Engineer: The target is a winged helix-turn-helix transcriptional regulator from Pseudomonadota.
Target sequence: MSNVRVGDLSCLDAVYDINVFDVNCPANKLVSRIGDKWTLLIIYSLSQGVKRYSQLQDQVHGISPKMLTQTLRRLERDGIIVRTAHPEVPPRVEYRLSSLGVSLVEPLAALCVWAEDHYEELQQRWTT
Starting binder sequence: PSEREIVQEQKRAAQDISDYIYVYADESEEKVKTALGYLKEMIEKAKETGNEELYEFIRSLLKKLAEYDNEEVSKRAKKILAEN

Predicted starting complex, target first:
Amino acid sequence: MSNVRVGDLSCLDAVYDINVFDVNCPANKLVSRIGDKWTLLIIYSLSQGVKRYSQLQDQVHGISPKMLTQTLRRLERDGIIVRTAHPEVPPRVEYRLSSLGVSLVEPLAALCVWAEDHYEELQQRWTT
Amino acid sequence: PSEREIVQEQKRAAQDISDYIYVYADESEEKVKTALGYLKEMIEKAKETGNEELYEFIRSLLKKLAEYDNEEVSKRAKKILAEN
Repeated sequence: MSNVRVGDLSCLDAVYDINVFDVNCPANKLVSRIGDKWTLLIIYSLSQGVKRYSQLQDQVHGISPKMLTQTLRRLERDGIIVRTAHPEVPPRVEYRLSSLGVSLVEPLAALCVWAEDHYEELQQRWTT
Repeated sequence: PSEREIVQEQKRAAQDISDYIYVYADESEEKVKTALGYLKEMIEKAKETGNEELYEFIRSLLKKLAEYDNEEVSKRAKKILAEN
């Protein structure tokens, strides 16, 4: 009997085996690196397909070039995205999710669905 | 291709160069210098041939680059703007 719970909370059993409050656990470290608004929006944008830098900037309204460049470099360094520099003249650069980055899409989408389902309740509490 | 289609392709190319500059700004001064050289050549040609739509588009790209937080990018973009 590995799963004893109220209701159907089976996904939480995996979390109970992981100490997310330990700053050394992988999940805790991941949140520190990609838990910000801009990073999550960039991953979502790339889940829709290959994008150029300007396409990312256009879709992620309000992101500064400095923040976009820094975020892309961090995600590339972490192996979540792949940069392709085409050897054309003039040159062209594109970004896509790596296989690791693709594996993050489903958890992110689940969070987005939850937010949509609860928007009216959440909005009442978020005033200004 | 129509003249409109040619201008749109030129604007796409200029945007691709601008993207490249942002991507490599903190990685390679040589790549930034070369890419800004391409934009300089394009805006000069657009001015020479009266291609106002392309000229203004490249100017807008250069204005954004001139404000970017990288001295080599901003300095070179400002010089091109002053010359055109």

Analyst: The structures and the effects on binding are all computed from models, and no experiment has tested them.

Engineer: Round 1 combines D26Q, E27T and Y38I. In the binder's loop after helix 1, E27 lies against target R73 and forms salt bridges with R73 and R83, while D26 has no steady contact. On helix 2, Y38 rests against target V89 and P91. Is the complex more or less stable with these replacements?

Analyst: Much less stable, by prediction, so the starting design remains the best design so far. The model finds no trustworthy placement for this variant, so its new contacts can't be read. One likely factor is charge: T27 cannot pair with the two arginines as E27 does. The three replacements aren't separated, though.

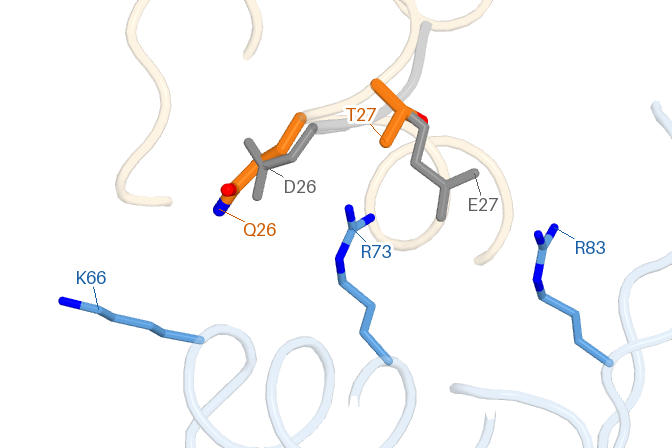
Binder replacements E27T and D26Q near target K66, R73 and R83, with old side chains in gray, new ones in orange and target residues in blue. The close-ups each come from a single predicted structure, whose polar contacts are dashed; a bond that most other predictions lack is treated as absent in the text.

Engineer: Round 2 tries E27D + Y38L on the same starting design. E27 bridges R73 and R83, and Y38 covers V89 and P91. Is the variant a stronger or weaker binder than the best design so far?

Analyst: Weaker, by prediction, so it isn't carried forward. D27 keeps a salt bridge with R73 but loses R83, and L38 has no steady contact. Elsewhere, binder A13 gains P90 while R12 loses R52. Aspartate has the right charge but a shorter side chain, which may be why only one arginine stays paired.

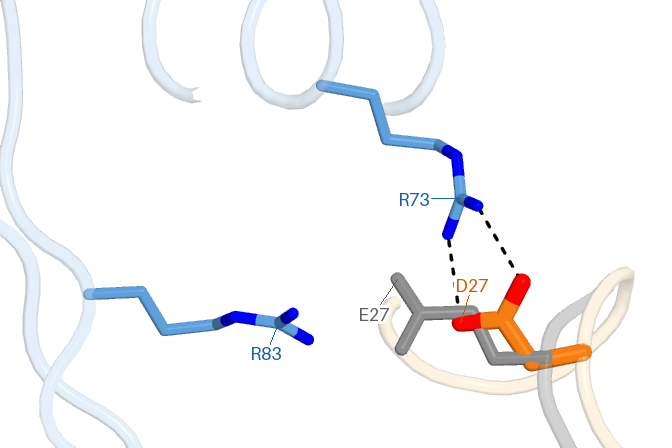
Binder replacement E27D beside target R73 and R83.

Engineer: Round 3 is Q15L + V23W, both on helix 1. Q15 sits against target S54. V23 nestles among Y53, R83, V93 and Y95. How does the pair change engagement with the target?

Analyst: It is predicted to weaken it, and the best design so far stands. L15 touches Y53, S54 and Q57, but W23 moves to T69, L72, R73, E76 and R83, leaving Y53, V93 and Y95. The whole pose shifts, and D16 loses its contact with R92. Tryptophan is probably too bulky for valine's place, so extra contacts don't rescue the fit.

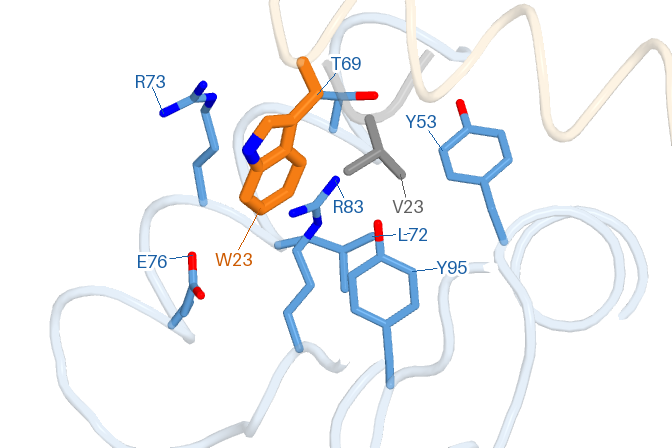
Binder replacement V23W with target Y53, T69, L72, R73, E76, R83 and Y95.

Engineer: Round 4 brings I17V + T34E + L36F. On helix 1, I17 rests against target P90. T34 and L36, on helix 2, have no steady target contact. More or less stable?

Analyst: More stable, by prediction, so all three replacements are carried forward. V17 still meets P90, E34 and F36 still touch nothing steadily, and M42 on helix 2 gains contact with P90. That added nonpolar contact may help, but the gain can't be assigned to any one replacement.

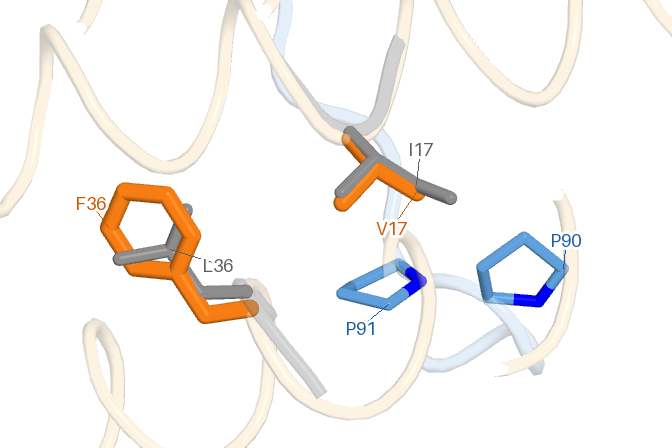
Binder replacements I17V and L36F near target P90 and P91.

Engineer: Round 5 puts D19F + Y20F + Y38S into that new best. On helix 1, D19 lies against Y53 and S54, and its side chain hydrogen-bonds to S54, including its backbone. Y20 touches P91, and Y38 now covers V89, P90 and P91. Stronger or weaker?

Analyst: Much weaker, by prediction, and the round 4 design stays in place. No reliable pose emerges, so nothing can be said about the new contacts. F19 cannot make the hydrogen bonds of D19's side chain, which is a plausible part of the loss, alongside two other changes.

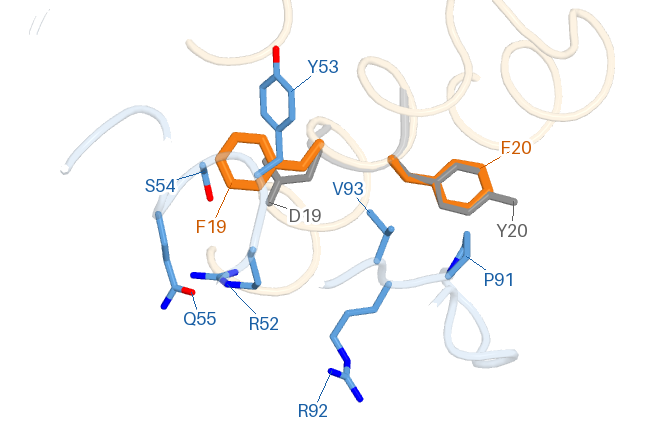
Binder replacements D19F and Y20F, laid onto the earlier design's pose, with target R52, Y53, S54, Q55, P91, R92 and V93.

Engineer: Round 6 is R12Q + R76L. R12, on helix 1, only grazes target R52. R76, on helix 4, has no steady target contact. How does engagement change?

Analyst: It is predicted to strengthen, and both replacements are carried forward. Q12 still only grazes R52, and L76 still has no steady contact. Removing a positive charge near the positively charged R52 may ease repulsion, but R76L came along too, and the contacts don't settle which matters.

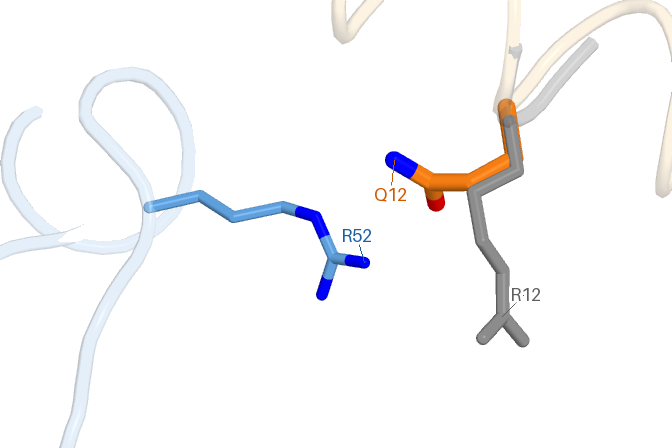
Binder replacement R12Q beside target R52.

Engineer: Round 7 starts from that design with Q12E + Q15S + M42R. Q12 skims R52, Q15 sits against S54, and M42 lies on P90. More or less stable?

Analyst: Much less stable, by prediction, so the round 6 design stays. E12 still skims R52, S15 makes only light contact with R52 and S54, and R42 has no steady contact. Y38 also loses V89 and P91. A charged arginine probably suits the proline surface less well than methionine does, though the three changes are tested together.

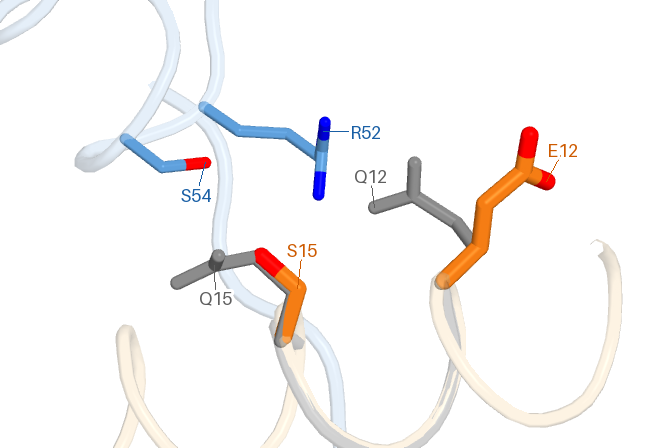
Binder replacements Q15S and Q12E near target R52 and S54.

Engineer: Round 8 tries Y20F + D69T. Y20 now touches both P91 and V93. D69, in a binder loop near the end of the chain, forms a salt bridge with target K66. Stronger or weaker than the best design so far?

Analyst: Weaker, by prediction, and the best is unchanged. F20 keeps P91 but loses V93, while T69 merely rests against K66. Threonine has no charge to pair with the lysine, a likely contributor.

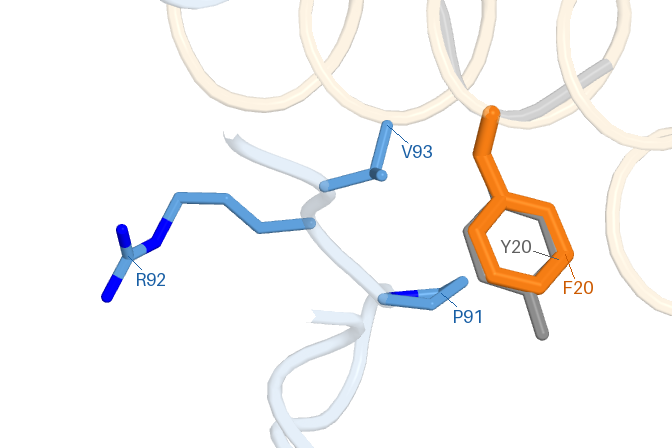
Binder replacement Y20F near target P91, R92 and V93.

Engineer: Round 9 is Y24F + Y38I. Y24, on helix 1, lightly touches R83 and A85, and Y38 covers V89, P90 and P91. How does engagement change?

Analyst: It is predicted to weaken, so neither replacement is kept. F24 sits more firmly against R83 but leaves A85. I38 only brushes P90 and P91 and loses V89. Isoleucine lacks tyrosine's broad aromatic ring, which may explain the thinner cover over the prolines.

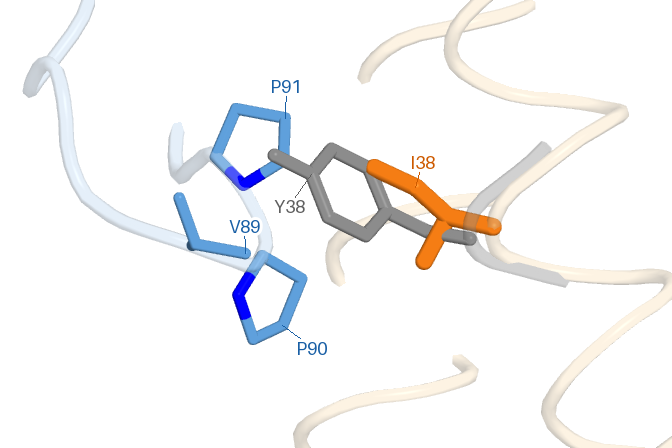
Binder replacement Y38I near target V89, P90 and P91.

Engineer: Round 10 joins Q10D + V17I + Y22L, all on helix 1. Q10 has no steady contact, V17 meets P90, and Y22 lies against Y53 and P65. More or less stable?

Analyst: Much less stable, by prediction, and the best design so far holds. D10 remains without contact and I17 still meets P90, but M42 loses P90. L22 keeps Y53, drops P65 and gains a hydrogen bond from its backbone to T69. Losing the aromatic ring at 22 may matter, but these contacts don't fully explain so large a drop.

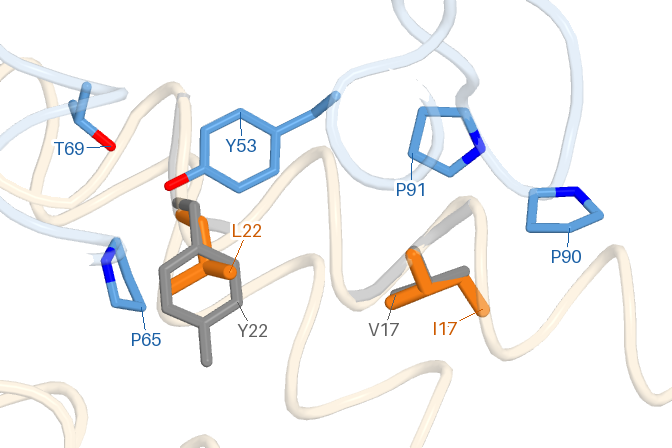
Binder replacements Y22L and V17I with target Y53, P65, T69, P90 and P91.

Engineer: Round 11 is D16Q + V23R + E27D. On helix 1, D16 forms a salt bridge with R52 and touches R92. V23 sits among Y53, R83, V93 and Y95, with its backbone hydrogen-bonded to R73. E27 pairs with R73 and R83. Stronger or weaker?

Analyst: Much weaker, by prediction, so the best is unchanged. The model gives no dependable pose. R23 would bring positive charge to a site that includes target R83, and Q16 gives up the charge that pairs with R52. Either could contribute.

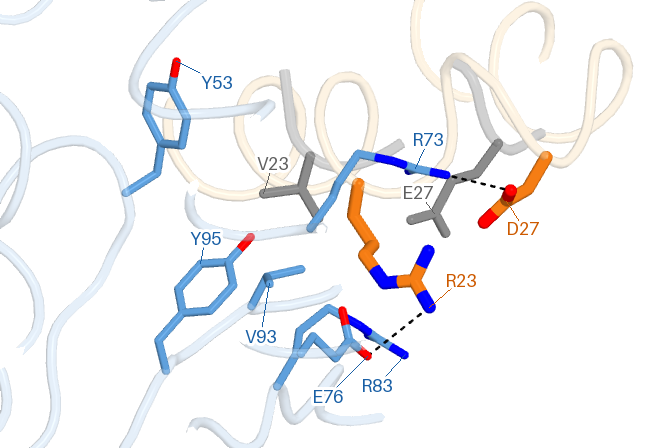
Binder replacements V23R and E27D near target Y53, R73, E76, R83, V93 and Y95.

Engineer: Round 12 takes Q12I + D19R + Y20L. Q12 grazes R52, D19 contacts Y53 and hydrogen-bonds to S54 through its side chain, and Y20 touches P91 and V93. How does engagement change?

Analyst: It is predicted to weaken greatly, and nothing is carried forward. Again no pose is reliable enough to read. Arginine at 19 is larger than aspartate and reverses its charge, a likely misfit, though not an isolated one.

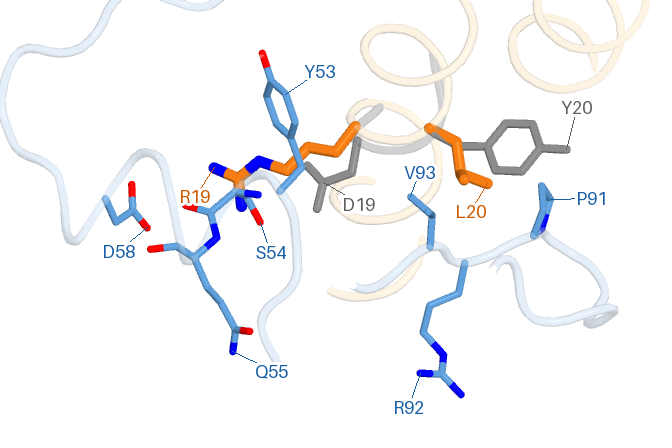
Binder replacements D19R and Y20L, laid onto the earlier design's pose, with target Y53, S54, Q55, D58, P91, R92 and V93.

Engineer: Round 13 is Y20F + M42N + D69A. Y20 covers P91 and V93, M42 lies on P90, and D69 pairs with K66. More or less stable?

Analyst: Less stable, by prediction, and the best stays put. F20 keeps only P91, N42 has no steady contact, and A69 just grazes K66. Y38 also loses V89 and P91. Alanine cannot form the salt bridge, and polar asparagine probably suits P90 less than methionine does.

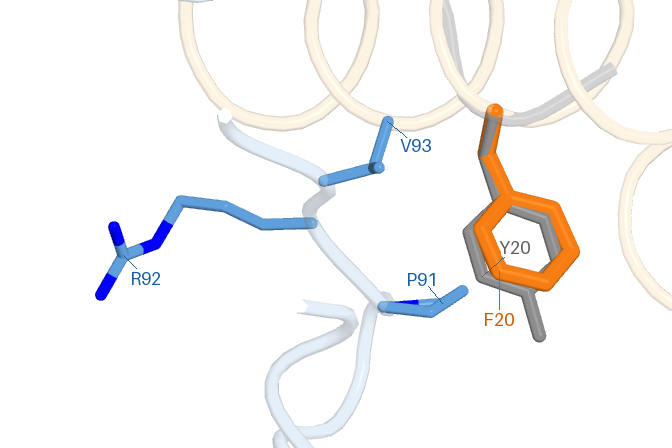
Binder replacement Y20F with target P91, R92 and V93.

Engineer: Round 14 tests Q15H + V23I + Y24H on helix 1. Q15 sits against S54, V23 fills the space by Y53, R83, V93 and Y95, and Y24 lightly touches R83 and A85. Stronger or weaker?

Analyst: Much weaker, by prediction, so none is kept. H15 still meets S54. I23 loses R83 but keeps the other three neighbors and its backbone hydrogen bond to R73. H24 trades A85 for R73, and Q12 gains R52. Most contacts survive, so they don't explain the size of the loss.

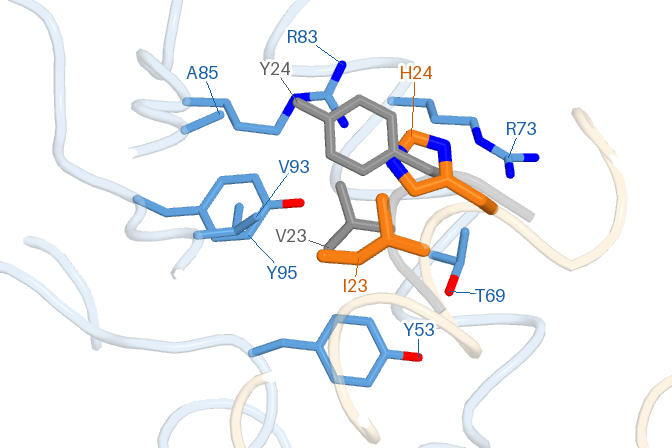
Binder replacements V23I and Y24H near target Y53, T69, R73, R83, A85, V93 and Y95.

Engineer: Round 15 is Y20W + V23Q. Y20 touches P91 and V93; V23 sits among Y53, R83, V93 and Y95. How does engagement change?

Analyst: It is predicted to weaken greatly, and the best design so far remains. No trustworthy pose appears. Polar Q23 is probably a poor match for a site lined partly by V93 and two tyrosines, while W20 adds bulk; their shares are unknown.

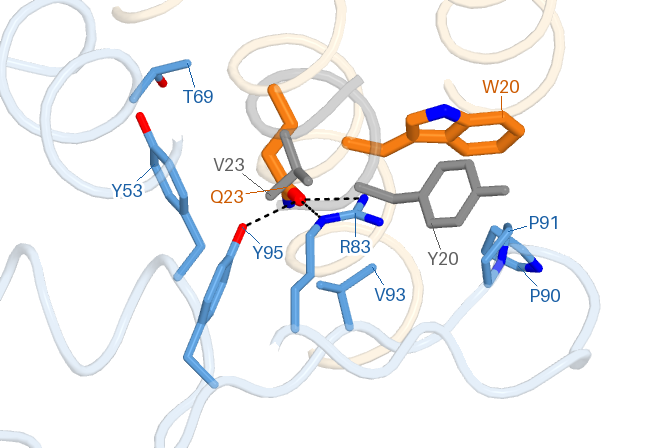
Binder replacements V23Q and Y20W with target Y53, T69, R83, P90, P91, V93 and Y95.

Engineer: Round 16 combines Y20L + E27W + Y38F. Y20 touches P91 and V93, E27 pairs with R73 and R83, and Y38 covers V89, P90 and P91. More or less stable?

Analyst: Less stable, by prediction, and the round 6 design is retained. L20 keeps both contacts, and F38 keeps V89 and P90 but loses P91. W27 lies against R73 without a salt bridge, and V23 loses V93 and Y95. Neutral tryptophan cannot replace glutamate's charge pairing, which likely costs something despite new contacts elsewhere.

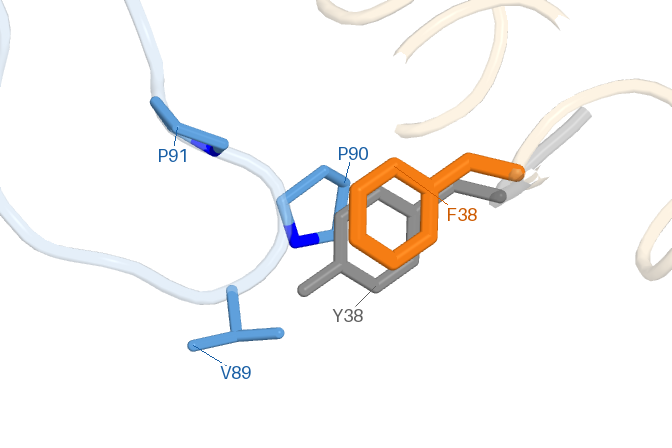
Binder replacement Y38F near target V89, P90 and P91.

Engineer: Which design finishes as the overall best?

Analyst: The round 6 design, carrying I17V, T34E, L36F, R12Q and R76L. It is predicted to bind far better than the starting design.
Final binder sequence: PSEREIVQEQKQAAQDVSDYIYVYADESEEKVKEAFGYLKEMIEKAKETGNEELYEFIRSLLKKLAEYDNEEVSKLAKKILAEN

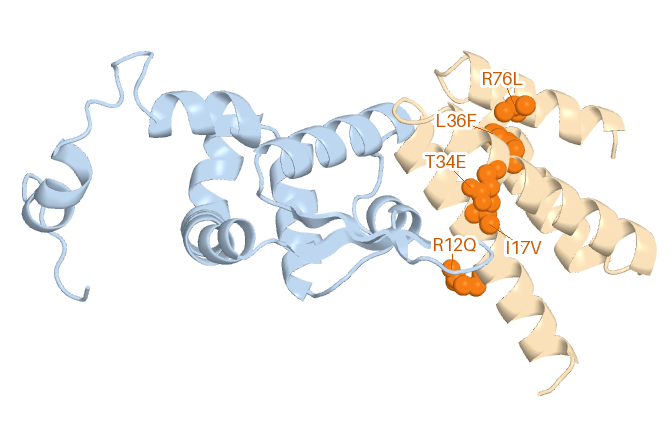
The whole final complex, with the target in pale blue, the binder in pale orange and the side chains changed from the start as orange spheres.

Engineer: What does this target want from a binder?

Analyst: The predictions favor negative charge facing the target's basic residues: D16 toward R52, E27 toward R73 and R83, and D69 toward K66. Every replacement tried at these positions sits in a losing combination. At 27, even aspartate loses, so both charge and reach seem useful.

D19 appears to need a small, acidic side chain that can hydrogen-bond at S54; phenylalanine and arginine both appear in large losses. V23 favors a compact, nonpolar residue among Y53, R83, V93 and Y95. Tryptophan, arginine, glutamine and even isoleucine all accompany losses there.

Around P90 and P91, the predictions favor keeping Y20, Y38 and M42, with V17 beside them. Y38 loses with leucine, isoleucine, serine and phenylalanine, so a ring alone may not be enough. Y22 is best kept against Y53 and P65, and Q15 beside S54. At 12, neutral glutamine looks preferable to arginine near R52.

Avoid stripping charge from the acidic positions, putting bulk or charge at 23, or placing polar residues at 42. These lessons stay tentative, because every round combines replacements and none isolates a single residue's effect.